Side-chain chemistry in a minibinder against a DUF86 domain-containing protein

A methionine lies in the middle of the site on our target, a DUF86 domain-containing protein. Its flexible, nonpolar side chain belongs to a mostly helical surface where leucines, valines and a proline mix with acidic residues and arginines. The binder is a helical minibinder of 69 residues that faces this surface mainly with its second helix.

Target sequence: MKKDDLRVVDYIDHILSAIARIHRYTQGMTNVGFLADELVQDAVIRNLEIVGEAARNIQRDHPSFAAAHSDIPWEEMYLMRNRVAHGYFSVDLGVVWQTLQRDLPELQQQISRIRPS

Starting binder: LSPEERRNVRLAESKLDAGAEKLSGFQLFVLILFLQPIAAIDAHAKAVLDRTKEALAAYEVREAKREGQ

Modelled complex:
Amino acid sequence: MKKDDLRVVDYIDHILSAIARIHRYTQGMTNVGFLADELVQDAVIRNLEIVGEAARNIQRDHPSFAAAHSDIPWEEMYLMRNRVAHGYFSVDLGVVWQTLQRDLPELQQQISRIRPS
Amino acid sequence: LSPEERRNVRLAESKLDAGAEKLSGFQLFVLILFLQPIAAIDAHAKAVLDRTKEALAAYEVREAKREGQ
Repeated sequence: MKKDDLRVVDYIDHILSAIARIHRYTQGMTNVGFLADELVQDAVIRNLEIVGEAARNIQRDHPSFAAAHSDIPWEEMYLMRNRVAHGYFSVDLGVVWQTLQRDLPELQQQISRIRPS
Repeated sequence: LSPEERRNVRLAESKLDAGAEKLSGFQLFVLILFLQPIAAIDAHAKAVLDRTKEALAAYEVREAKREGQ
């Protein structure tokens, strides 16, 4: 077991960086382009896993912080990671694409607003 | 269904029961991704998926009105 204690801000920064990478990797792409590009798909999936792992670590290691910000979808962030980690080959990538385009920017703003100073 | 799959269907149902209109687009899309493969083999999961899709449709209507203002 690692003895390193990560602060909430460290996990928050992991989430924000991962979302920023997803945005960079998909900038200028279309739905069709995303569905045809396995390299970008793999990179996006890895970063969604980072987001979900960090959310779970906040829930586990900083439960009072997670409870104070219950409007953040901590559980769904981890569920996303679980869905994509268990064989994303069967994942509906069209739904993933819609999530990236419609919802991830709003999530980024929500997470930014709760970042400790 | 595996124990993990059963737990996750129950989780999705619980969130819908607590107030489907409270769920964000992110939450709804994640639940759909999650429920789709289970719904292919389980009637309860299919019912929960259908409820989730209805909630997403309602969310999209609300967002279209908000964006049009």

Every structure here is modeled, and every effect on binding is a prediction rather than a measurement. Each mutant is compared with the working design, meaning the best binder so far.

If you make L33Q in the starting binder, predicted binding goes down sharply. Leu33, on helix 2, rests against target Met80, Asp92, Val95 and Val96, and makes a backbone hydrogen bond with target Arg83. The glutamine mutant cannot be placed reliably on the target. A likely reason is that a polar amide gives up water here and finds few partners among the nonpolar side chains.

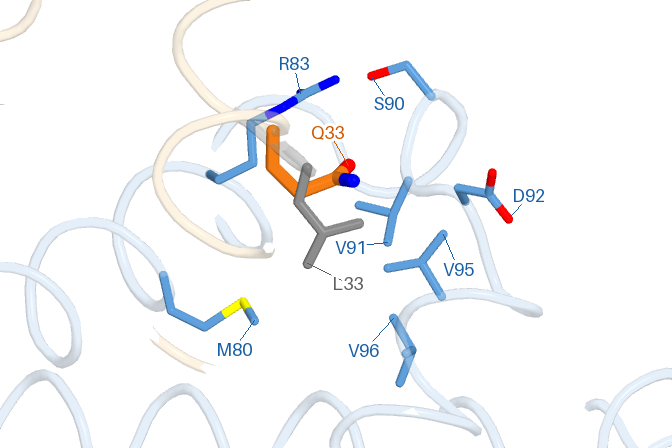
L33Q near target Met80, Arg83, Val95 and Val96, with the old side chain gray, the new one orange and target residues blue. Each close-up shows one of several predicted models, with close polar atoms joined by dashes; the description keeps to bonds found in a majority of the models.

For the binder carrying F26L, modeled association is strongly disfavored relative to the working design. Phe26, also on helix 2, sits among target Pro73, Glu76, Met77, Met80, Thr99, Asp103 and Leu107. With leucine, no convincing bound arrangement emerges. Leucine is still hydrophobic, so this pocket seems to need the size or flat shape of the ring as well.

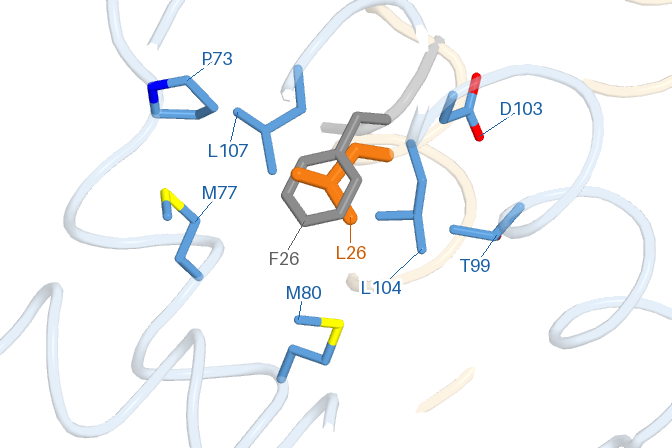
F26L among target Pro73, Met77, Met80 and Leu107.

Next is Q36K, and predicted affinity is maintained. Binder Gln36 hydrogen bonds to Asp92 in a target loop, and lysine replaces that bond with a salt bridge. Elsewhere, binder Asn8 meets target Leu79, while binder Phe29 leaves target Val95. Trading one polar interaction for another apparently gains little, and Gln36 stays.

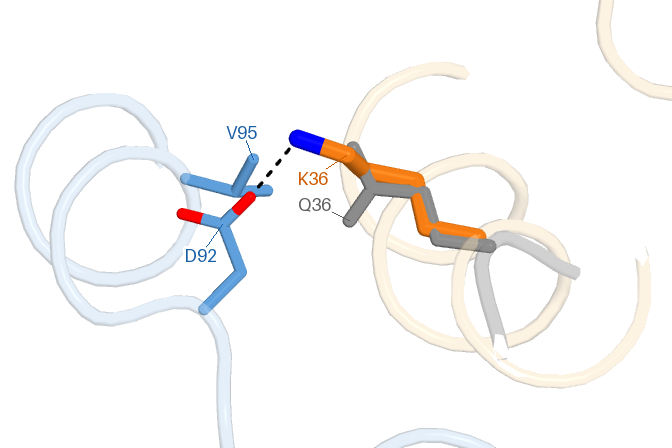
Q36K beside target Asp92 and Val95.

If this binder is given V30E, it is expected to bind far less strongly. Val30 on helix 2 nestles against target Glu76, Leu79 and Met80, whereas the mutant has no dependable placement. Glutamate would probably bury a charge against nonpolar side chains while also repelling Glu76.

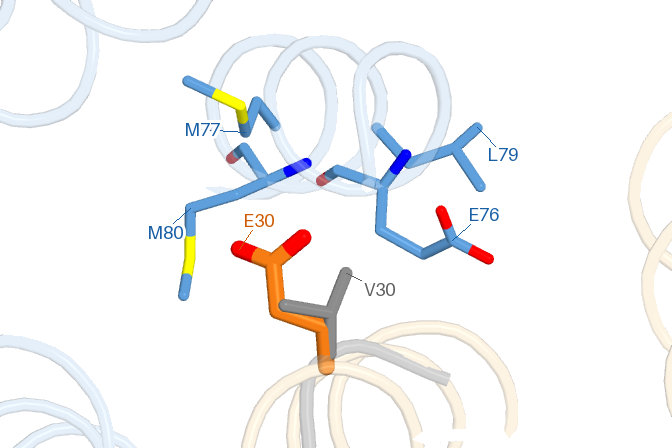
V30E overlaid on the earlier design's pose, with target Glu76, Met77, Leu79 and Met80.

The L11Y mutant is a keeper, predicted to bind much better. Leu11, on helix 1, touches target Glu75 and Leu79. Tyrosine keeps both contacts and also reaches target Glu76, packing against it and forming a hydrogen bond. Binder Lys15 loses its salt bridge to that glutamate, but the ring and its hydroxyl appear to more than repay the loss. Tyr11 joins the working design.

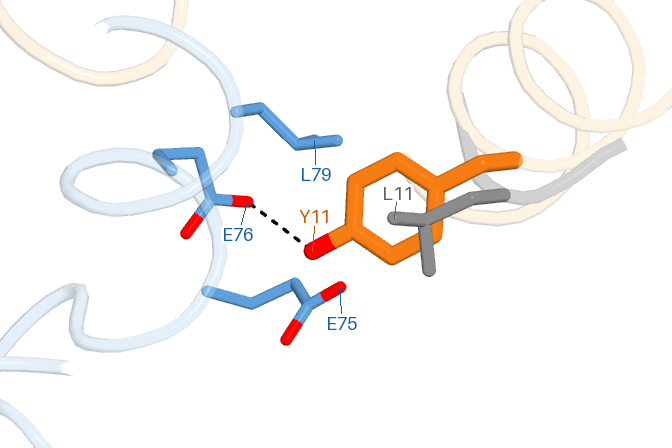
L11Y beside target Glu75, Glu76 and Leu79.

If you make F29Y in this binder, computed binding goes down. Phe29 on helix 2 now lies against target Val95, Gln98, Arg102 and Asp103. Tyrosine exchanges Arg102 for target Thr99, and binder Gln27 loses its hydrogen bond to target Glu76. The added hydroxyl gains no hydrogen bond with the target, so it may disturb the fit without compensation.

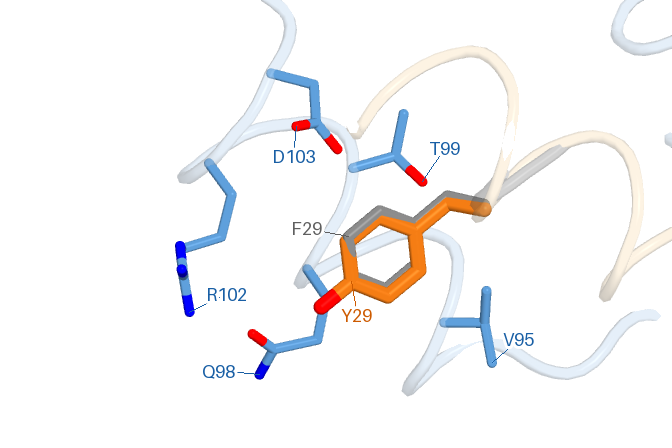
F29Y with target Val95, Gln98, Thr99, Arg102 and Asp103.

For the binder carrying Q36Y, predicted association is strongly disfavored. Glutamine both touches and hydrogen bonds to target Asp92, while tyrosine only grazes it and the adjacent Val91. Binder Leu33 also loses contact with target Val96. The bulky ring may sit poorly beside this loop and loosen the packing nearby.

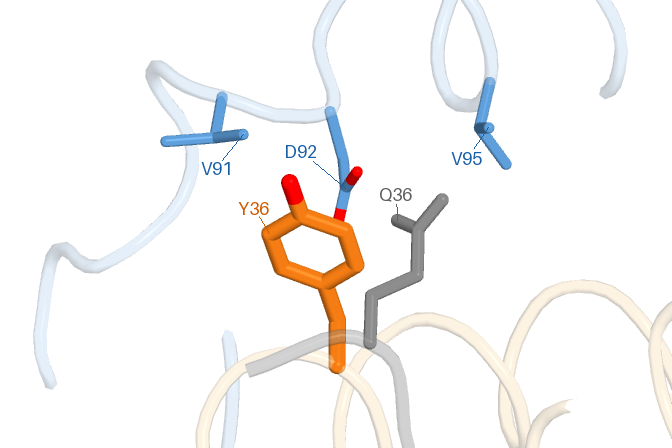
Q36Y near target Val91, Asp92 and Val95.

Next is E63K, and modeled affinity is about unchanged. Glu63, on helix 3, lies near the like charge of target Glu106. Lysine removes that pairing and hydrogen bonds to the backbone of target Arg102. This looks helpful, but water may weaken such interactions at the edge of an interface. Glu63 stays.

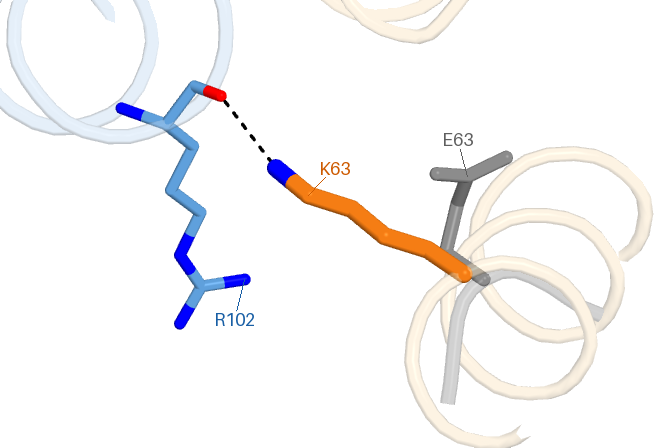
E63K near target Arg102.

If this binder is given F26S, it is expected to bind far less strongly. The phenylalanine's broad contact, which spans target Pro73, Met77 and Leu107, gives way to a complex too uncertain to interpret. Small, polar serine would presumably leave most of the pocket empty.

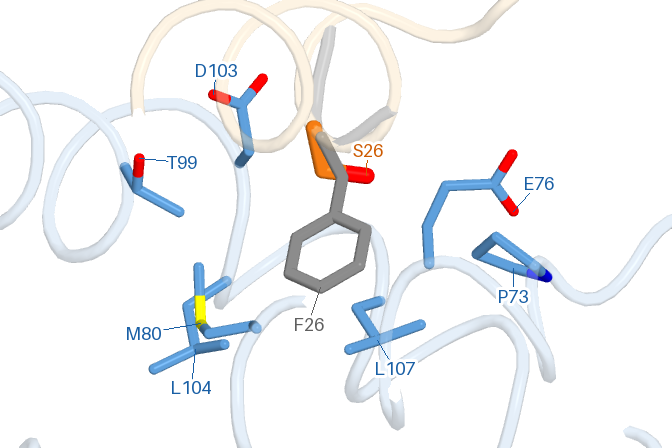
F26S overlaid on the earlier design's pose, with target Pro73, Met80, Asp103 and Leu107.

The F34V mutant is a keeper, with much better predicted binding. Phe34 on helix 2 touches target Leu79 and Arg83. Valine keeps only Leu79, and binder Pro37 now settles against Arg83. One reading is that the large ring holds this end of the helix in a less favorable position, so a smaller side chain can fit better while touching less. Val34 is carried forward with Tyr11.

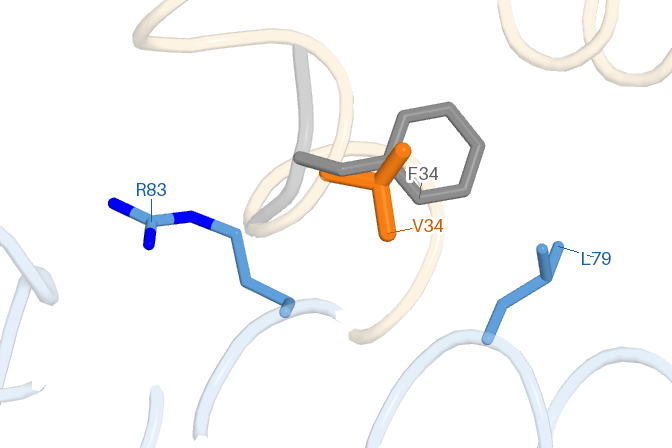
F34V beside target Leu79 and Arg83.

If you make F26V in this binder, predicted binding goes down. Valine still touches target Pro73 and Asp103, but loses Glu76, Met77, Thr99 and Leu107, along with a backbone hydrogen bond to Asp103. It seems too short to fill the pocket. The penalty is milder than for leucine or serine, but the working design has changed, so the three cannot be ranked directly.

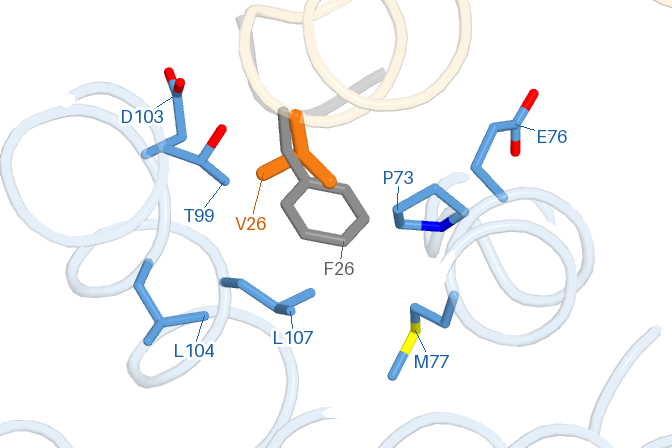
F26V among target Pro73, Met77, Asp103 and Leu107.

For the binder carrying K15Y, modeled association is strongly disfavored. By now Lys15 on helix 1 only brushes target Glu76, and tyrosine makes no lasting contact, so the local contacts do not explain so large a loss. The effect may be indirect, since binder Leu33 loses its packing against target Met80 and Arg83.

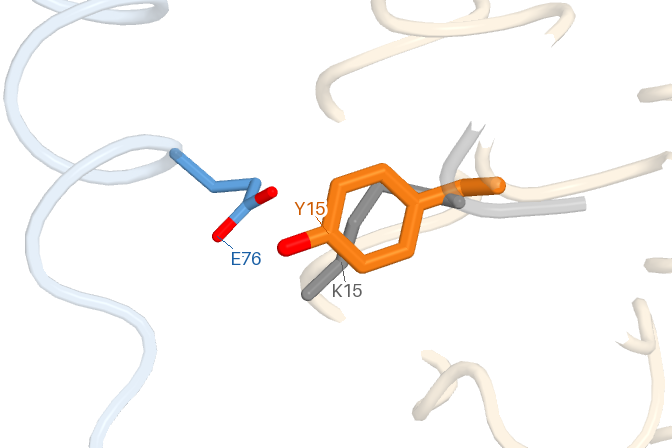
K15Y near target Glu76.

Next is F29R, and predicted affinity improves. Arginine keeps the ring's current contacts with target Val95, Gln98, Thr99 and Asp103, reaches target Arg102, and forms a salt bridge with Asp103. Binder Phe26 also gains target Leu104. These gains seem to outweigh the nearby positive charge of Arg102 and two losses: the hydrogen bond from binder Gln27 to target Glu76, and the packing of binder Leu33 against target Arg83. Arg29 enters the working design.

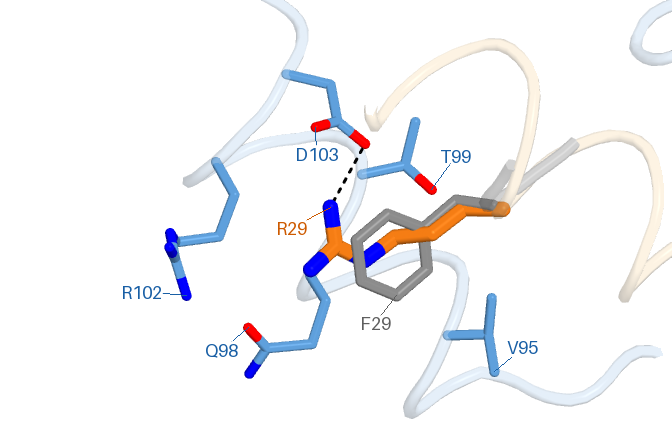
F29R with target Val95, Gln98, Thr99, Arg102 and Asp103.

If this binder is given L31I, it is expected to bind about as strongly. Leu31 on helix 2 hardly reaches target Leu79, and isoleucine has no consistent partner on the target. A conservative change so far to the side probably has little to alter. Leu31 stays.

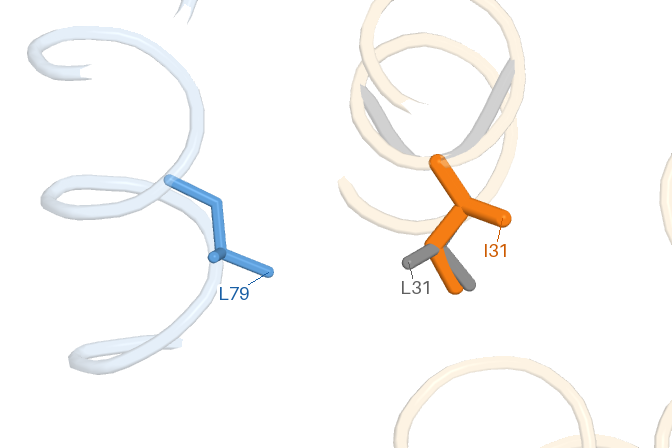
L31I near target Leu79.

The R29H mutant brings no real gain or loss in predicted binding. Histidine packs against only Val95 and Gln98 of the target and replaces the salt bridge to Asp103 with a hydrogen bond, while the like-charge pairing with target Arg102 disappears. Arginine and histidine both offer Asp103 a polar bond, which phenylalanine and tyrosine do not in these models, and that may be what matters here. Arg29 stays.

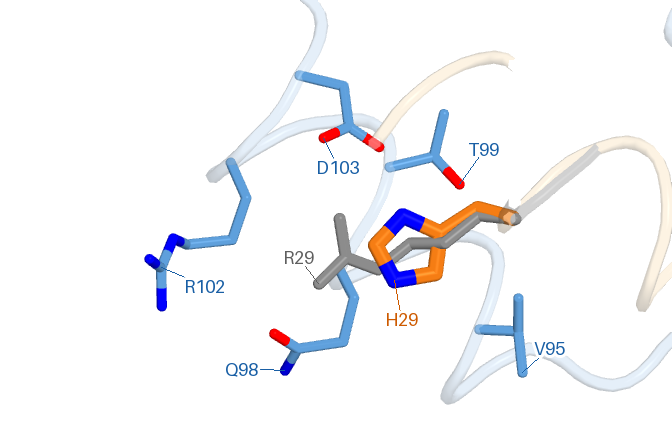
R29H with target Val95, Gln98, Arg102 and Asp103.

If you make Q27E in this binder, computed binding stays put. Both side chains lie against target Pro73 and Glu76 from helix 2. Glutamate brings a negative charge close to Glu76, but binder Lys15 regains its salt bridge to that residue, and the effects may cancel. Gln27 is retained.

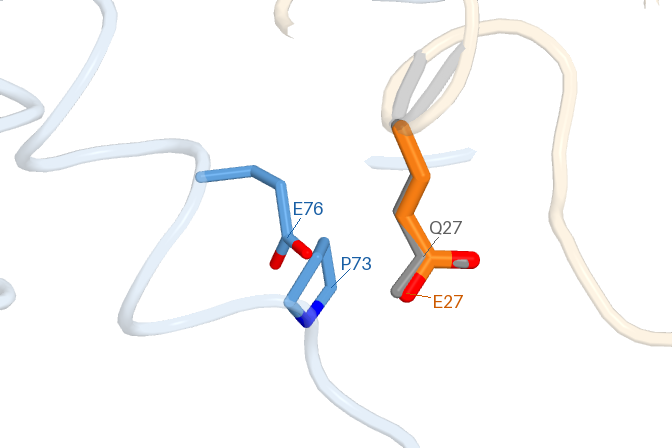
Q27E beside target Pro73 and Glu76.

For the binder carrying P37D, predicted association is on par with the working design. Pro37 on helix 2 leans against target Arg83, and aspartate makes a salt bridge with it instead. The cost of drawing both charges away from water may offset their attraction. Pro37 stays.

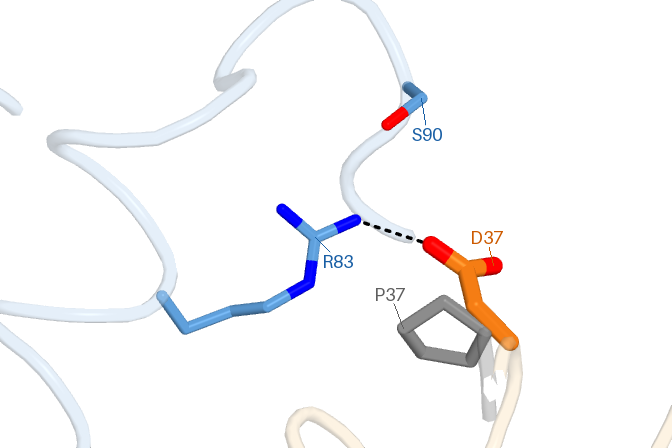
P37D near target Arg83 and Ser90.

Next is Q36D, and modeled affinity is maintained. The shorter aspartate loses glutamine's packing and hydrogen bond with target Asp92 and finds no stable replacement. That bond therefore seems to contribute little, which suggests that the earlier tyrosine penalty comes from the ring's bulk. Gln36 remains.

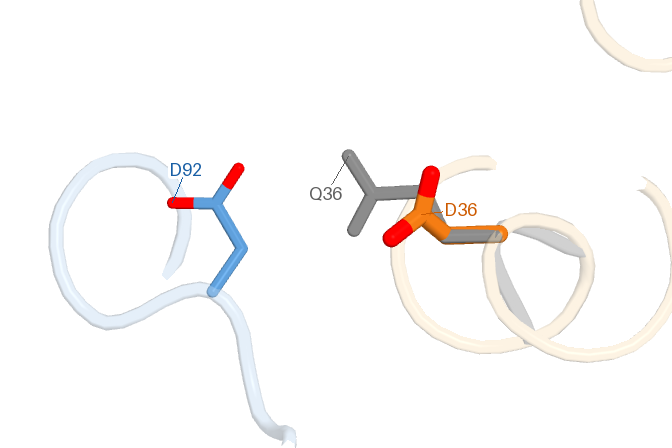
Q36D near target Asp92.

If this binder is given L33Y, it is expected to bind less strongly. On the target, tyrosine keeps Val95, Val96 and the backbone hydrogen bond with Arg83, but its packing shifts from Met80 and Asp92 to Arg83 and Val91. Binder Phe26 loses target Leu104, and binder Gln36 lets go of Asp92. The ring probably cannot fit where leucine does and unsettles its neighbors.

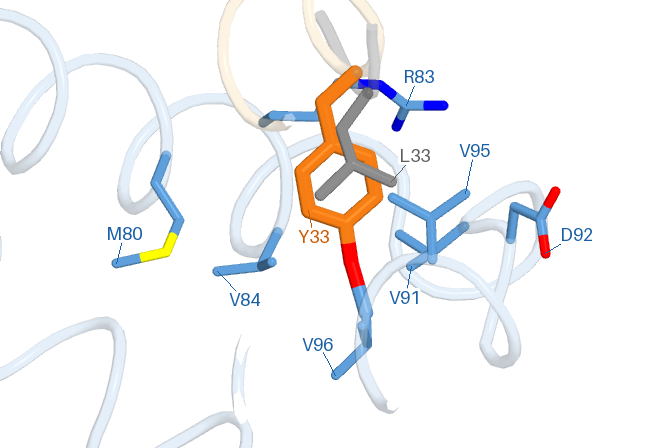
L33Y among target Met80, Arg83, Val91, Val95 and Val96.

The best design overall carries L11Y, F29R and F34V, and is predicted to bind far better than the starting binder.

Final binder: LSPEERRNVRYAESKLDAGAEKLSGFQLRVLILVLQPIAAIDAHAKAVLDRTKEALAAYEVREAKREGQ

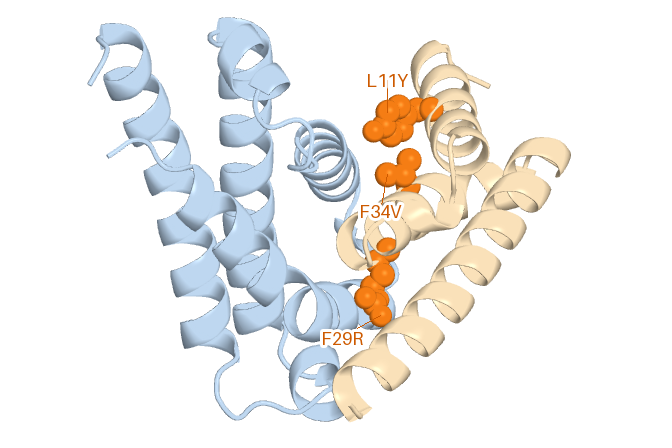
The final complex, with the target pale blue, the binder pale orange, and the side chains changed by L11Y, F29R and F34V as orange spheres.

For this target, the predictions favor a closely fitted nonpolar core on binder helix 2. Position 26 does best with phenylalanine in the pocket by target Pro73, Met77 and Leu107. Valine at 30 and leucine at 33 cover target Met80, and a compact valine at 34 suits target Leu79. Around that core, the models favor side chains that both pack and bond to a target acid: tyrosine at 11 for Glu76, and arginine or histidine at 29 for Asp103.

The same predictions argue against shrinking binder residue 26, putting polar or charged groups at 30 or 33, and placing large rings at 15, 33, 34 or 36, or tyrosine at 29. Binder positions 27, 31, 37 and 63 tolerate the changes tried, as does 36 with lysine or aspartate, but an extra salt bridge or hydrogen bond at these outer positions brings no predicted gain in binding.